The target is a recombinase family protein from Streptomyces, possibly a single domain of it: MSETKRVAVYSRVARENPAALEAQEKDCAEWAQRHGMELTETYKSVGHNDMFLDLMNDVAAGKVEAVVATKSDRYSWQAAKLKALTEIARKHGVQVFTVELDDLDLTSATGDFRLTMLGLFDDYEKERARAEETVRKLQE

The starting binder is a nanobody: QVQLVESGGGLVQPRGSLRLSCAASGFLSDIFLVSWYRQAPGKEREMVSTIWIDLDSTNYSDSVKGRFTISRDNAKNTVYLHMNSLKPEDTAVYYCNALTLDDKPWGQGTQVTVSS

Residues are numbered sequentially along each chain, without antibody numbering. The site is mostly helical: target F52, L53, M56, N57 and A60 form one stretch, while A80, K81, A84, E87, I88, K91 and H92 form another, near loop residue Q78. All structures and binding effects here are computed estimates that await experimental confirmation. Every replacement is made in the binder, on the best design so far.

What does L101→T/D102→S in CDR3 do? The score is essentially unchanged, and the starting design stays. L101 rests against target E87 and D102 forms a salt bridge with target K91, whereas the smaller threonine and serine only graze the surface. Those contacts appear dispensable here.

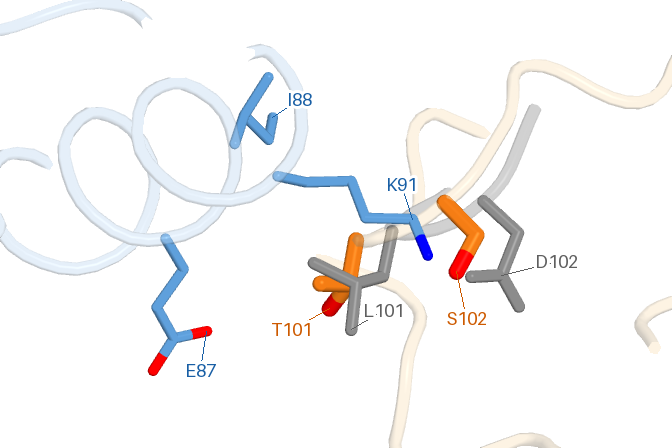
L101→T/D102→S is shown near target E87, I88 and K91, with old side chains gray, new ones orange and target residues blue. The close-ups each come from a single predicted structure, whose polar contacts are dashed; the description keeps to bonds found in a majority of the models.

How does T50→M/L101→K fare? It is far inferior by the score. T50 in CDR2 lies against target L53, and L101 against target E87. Lysine could in principle pair with that glutamate, but the variant has no reliable modelled position, so the cause is unclear.

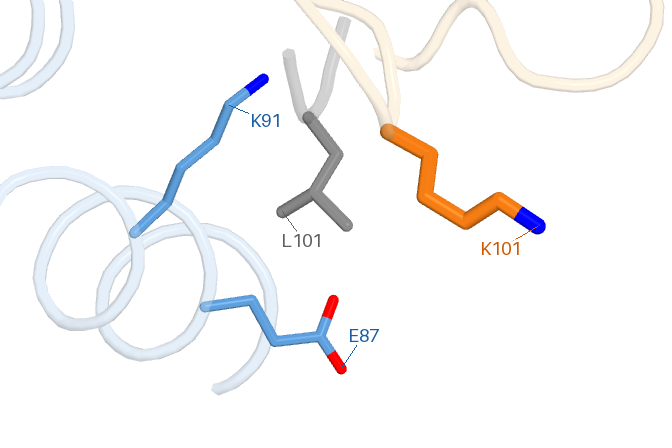
L101→K is shown with target E87 and K91.

What follows from S57→D/D102→E? The pair is predicted to boost binding and is carried forward. In CDR2, serine's hydrogen bond to target K81 becomes a salt bridge with added packing, while the longer E102 keeps the bridge to target K91. Both lysines now face an opposite charge, a plausible source of the gain, though neither replacement is tested alone.

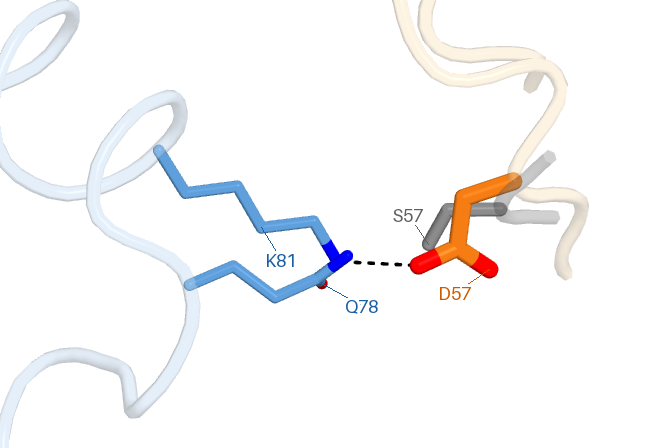
S57→D is shown with target Q78 and K81.

What about L33→V/D57→H/L99→W? Predicted binding drops sharply, and no convincing complex emerges. This step shortens the CDR1 residue touching target L53, removes the acid facing target K81, and puts a large ring where L99 in CDR3 meets target M56 and I88. Any of these could be responsible.

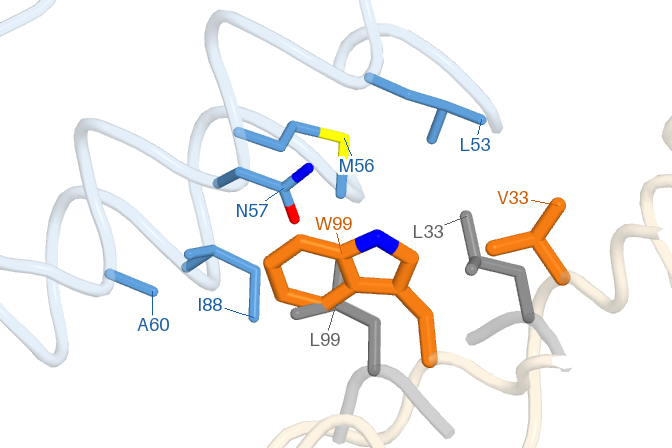
L99→W and L33→V are shown with target L53, M56, N57, A60 and I88.

How does F32→L/L55→H compare? It is inferior by the score. In CDR1, F32 covers target A84 and I88, but leucine reaches only I88. In CDR2, histidine keeps target A80 and loses K81. A new hydrogen bond from the L101 backbone to target H92 apparently cannot offset the thinner packing.

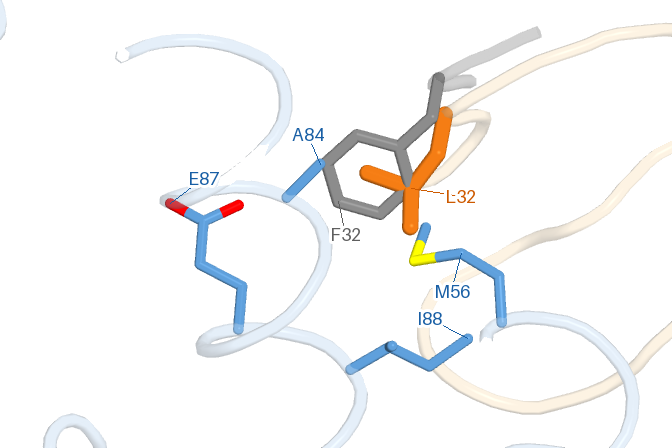
F32→L is shown with target M56, A84, E87 and I88.

And F32→L/T50→R/L55→M? This combination is predicted to diminish binding. M55 retains target A80 and K81, R50 leans on target L53, and L101 gains contacts with target I88 and H92. Yet L32 again loses target A84. That shared loss suggests the broad phenylalanine ring matters, although other replacements accompany it both times.

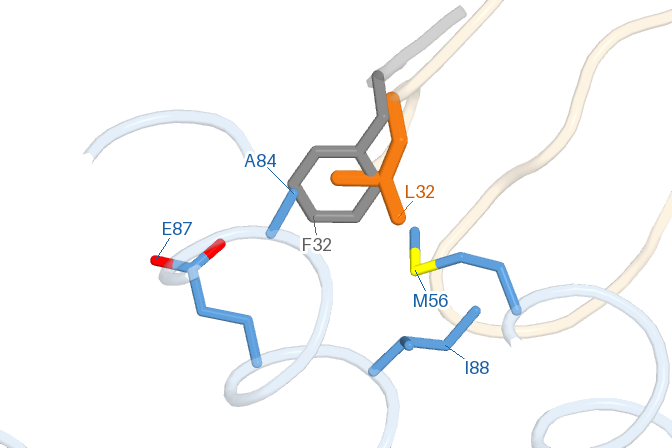
F32→L appears beside target M56, A84, E87 and I88.

What happens with F32→V/D57→I/E102→P? The score deteriorates greatly, and the binder's placement is uncertain. The ring over target A84 and I88 is gone, as are both acids that pair with target K81 and K91. Small or branched nonpolar side chains cannot supply those salt bridges, but the individual costs are unknown.

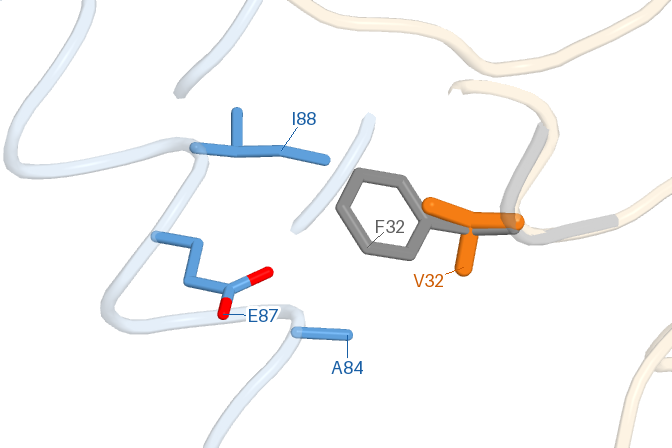
F32→V is shown with target A84, E87 and I88, with the variant laid onto the earlier design's pose.

Where does W52→F/L101→S/K104→Y lead? It leads to weaker predicted binding. In CDR2, phenylalanine keeps tryptophan's contacts with target F52, M56 and K81 and adds A84. S101 leaves target E87, and position 104 in CDR3 trades a hydrogen bond to target N57 for packing on I88. The binder shifts, gaining some contacts but separating its F32, L33 and L99 from target I88, L53 and M56 respectively, which may explain the decline.

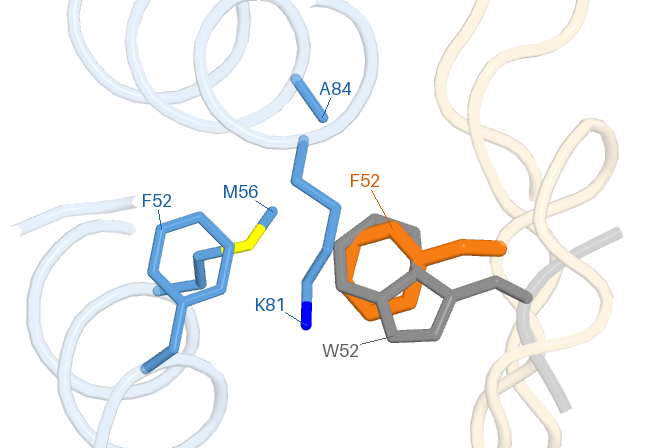
Binder W52→F is shown with target F52, M56, K81 and A84.

What is the effect of D57→E/L99→I? The variant is inferior by the score. Glutamate preserves the salt bridge to target K81 but not aspartate's packing. Isoleucine, branched closer to the backbone, keeps target M56 and exchanges I88 for N57. Shape seems to matter even when charge and hydrophobicity are conserved.

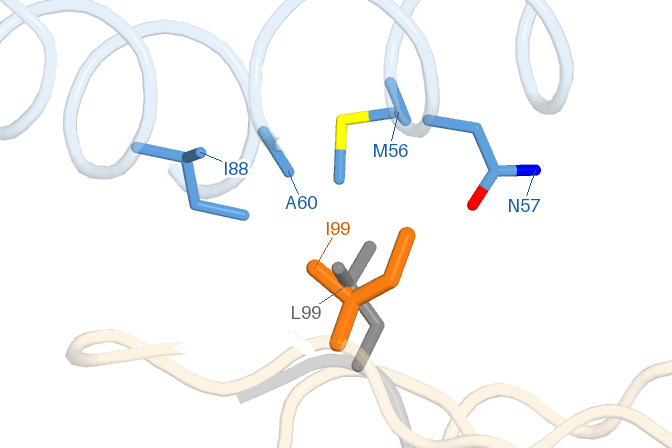
L99→I is shown with target M56, N57, A60 and I88.

How does L99→V/L101→T/K104→H perform? It is predicted to diminish binding greatly, with no dependable complex to inspect. The original residues contact target M56 and I88, E87, and N57 respectively. Since T101 was tolerated earlier, suspicion falls more on the shortened residue 99 or the histidine.

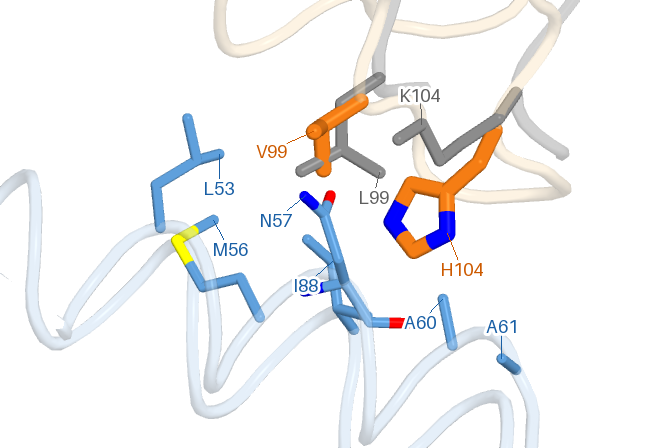
L99→V and K104→H are shown with target L53, M56, N57, A60, A61 and I88.

What comes of L101→T/K104→Q? Predicted binding holds about level, so the best design so far stays. T101 gives up target E87 and makes a backbone hydrogen bond to target H92. Glutamine keeps the hydrogen bond to target N57 and also reaches A60, suggesting that position 104 needs no positive charge.

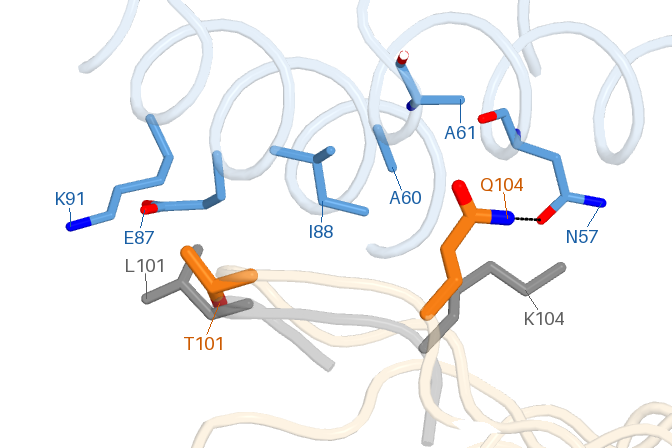
K104→Q and L101→T are shown with target N57, A60, A61, E87, I88 and K91.

What does L99→V/L101→F yield? The result is far inferior by the score, and its binding geometry is unresolved. Valine may be too short to span target M56 and I88 as leucine does. Both V99 variants fare badly, although the bulkier ring at 101, where leucine meets target E87, could contribute here.

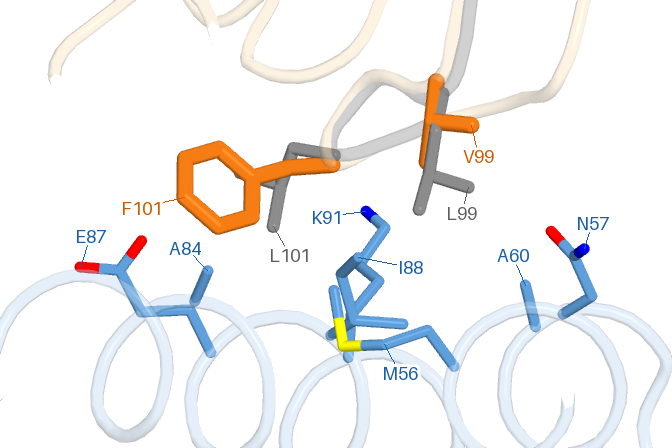
L101→F and L99→V, laid onto the earlier design's pose, are shown with target M56, N57, A60, A84, E87, I88 and K91.

How about L33→Y/K104→T? This step is predicted to boost binding greatly and becomes the best design so far. Where leucine meets only target L53, tyrosine covers L53 and M56 and hydrogen-bonds to N57. T104 gives up its predecessor's bond to target N57 and merely brushes A60. Binder W52 and N59 gain target L53, while target I88 passes from L99 to L101, which leaves E87. Tyrosine's combination of ring and hydroxyl probably suits this partly polar patch, though its effect is not isolated.

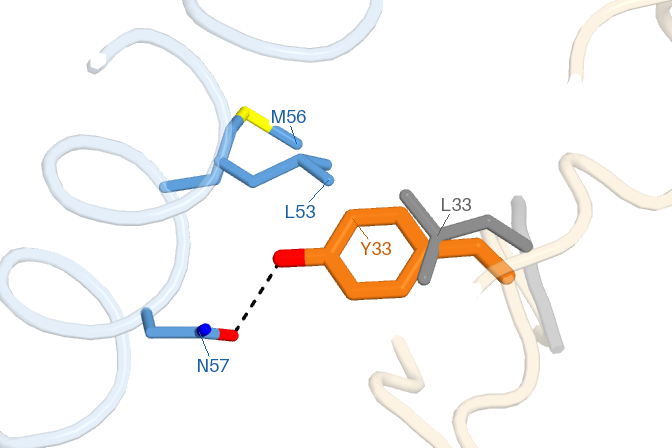
L33→Y is shown with target L53, M56 and N57.

What results from S35→T/L55→P/N59→L? The variant is superior by the score, and all three are kept. Position 35 in CDR1 has no lasting target contact either way. Proline retains target A80 and K81 and may stiffen CDR2, while L59 in that loop offers target L53 a more hydrophobic partner than asparagine. Binder F32 also gains target E87. The credit cannot be divided.

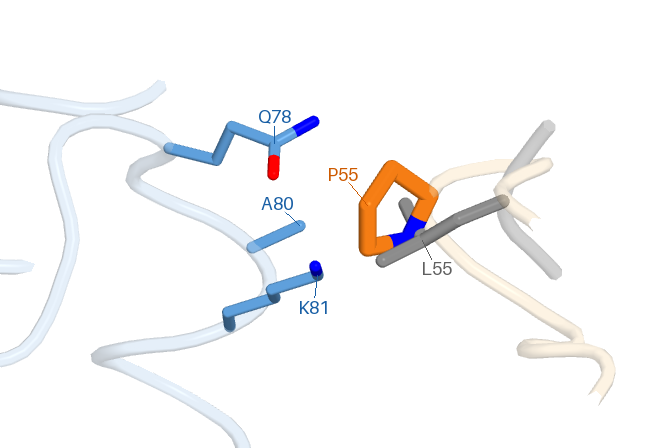
L55→P is shown with target Q78, A80 and K81.

What does T35→S/L101→G change? Predicted binding declines. Position 35 remains out of steady contact, but L101 now lies against target I88 and K91, which glycine hardly reaches. Lost packing or a floppier loop is a reasonable explanation, though an indirect role for T35 is possible.

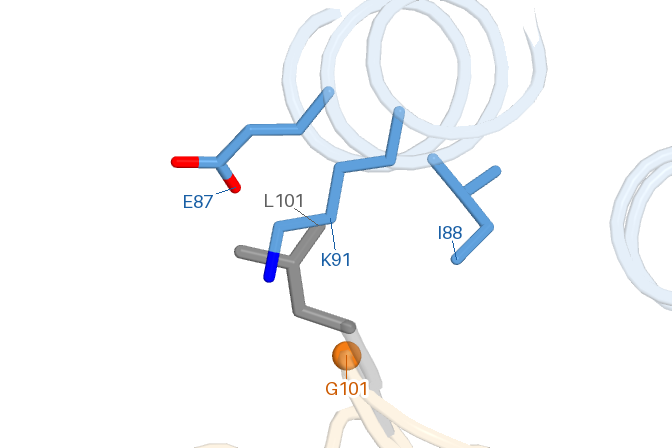
L101→G is shown with target E87, I88 and K91.

How does D54→A/L99→P turn out? It is far inferior by the score, with no trustworthy placement. D54 in CDR2 only skims target A80, whereas L99 sits against target M56. Proline could remove that contact and distort CDR3, though the aspartate might also support its own loop.

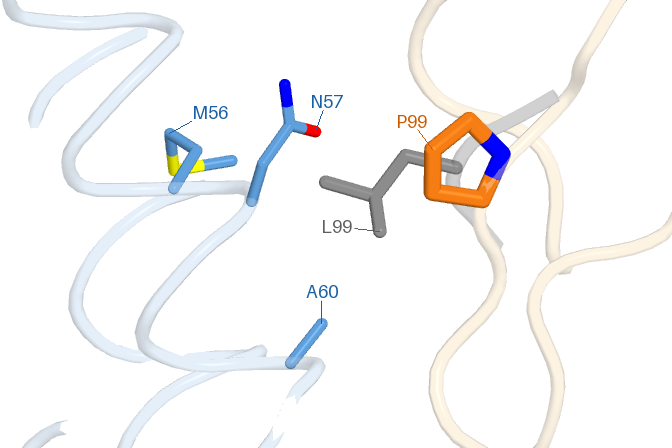
L99→P is shown with target M56, N57 and A60, with the variant laid onto the earlier design's pose.

What follows Y33→N/E102→Y/T104→P? The combination is predicted to diminish binding greatly. N33 scarcely reaches target L53 and loses M56 and N57. Y102 touches target K91 without a salt bridge, and P104 makes no steady contact. New contacts from binder Y37 to target N57 and from L99 to target I88 do not appear to compensate.

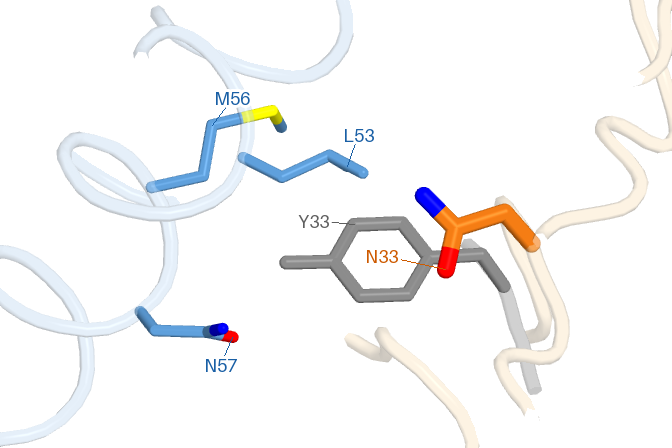
Y33→N is shown with target L53, M56 and N57.

And P55→W/L99→F? This pair is far inferior by the score. W55 keeps target A80 and K81, and F99 extends from target M56 to N57, A60 and I88. However, binder F32 loses target I88, and Y33 loses its hydrogen bond to target N57. The added bulk seems to displace more useful contacts.

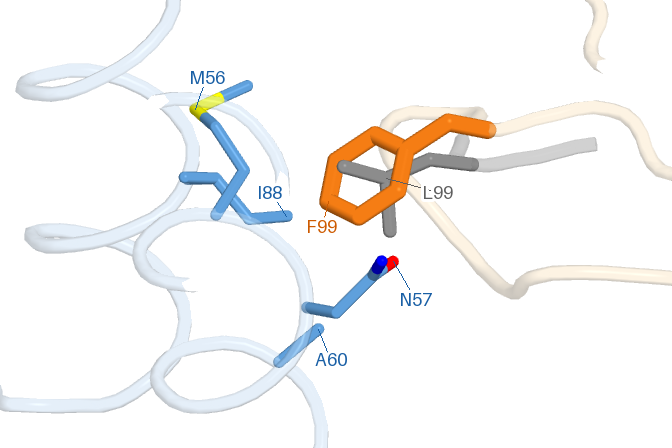
L99→F is shown with target M56, N57, A60 and I88.

The best design overall carries L33→Y/S35→T/L55→P/S57→D/N59→L/D102→E/K104→T. It is far superior to the start by the score, and its interface is modelled with confidence.

Its sequence is: QVQLVESGGGLVQPRGSLRLSCAASGFLSDIFYVTWYRQAPGKEREMVSTIWIDPDDTLYSDSVKGRFTISRDNAKNTVYLHMNSLKPEDTAVYYCNALTLEDTPWGQGTQVTVSS

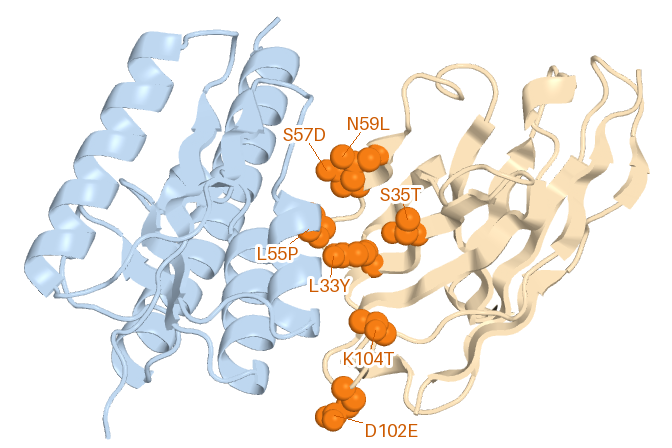
The whole final complex shows the target in pale blue and the binder in pale orange, with side chains that differ from the start as orange spheres.

The predictions favor a hydrophobic center flanked by acids. Binder F32 supplies a ring over target A84, E87 and I88, while Y33 covers target L53 and M56 and hydrogen-bonds to N57. Binder W52 spans target F52, L53, K81 and A84, with T50 and L59 also against L53 and compact P55 against A80 and K81. Leucines at binder 99 and 101 suit target M56 and I88 respectively, and binder D57 and E102 pair with target K81 and K91.

Because replacements come in groups, the cautions are inferences. The predictions argue against shrinking the aromatics at binder 32 and 33, removing both acids, or placing glycine at 101. Above all, they favor keeping L99, since every variant with a smaller, larger or differently shaped residue there fares worse.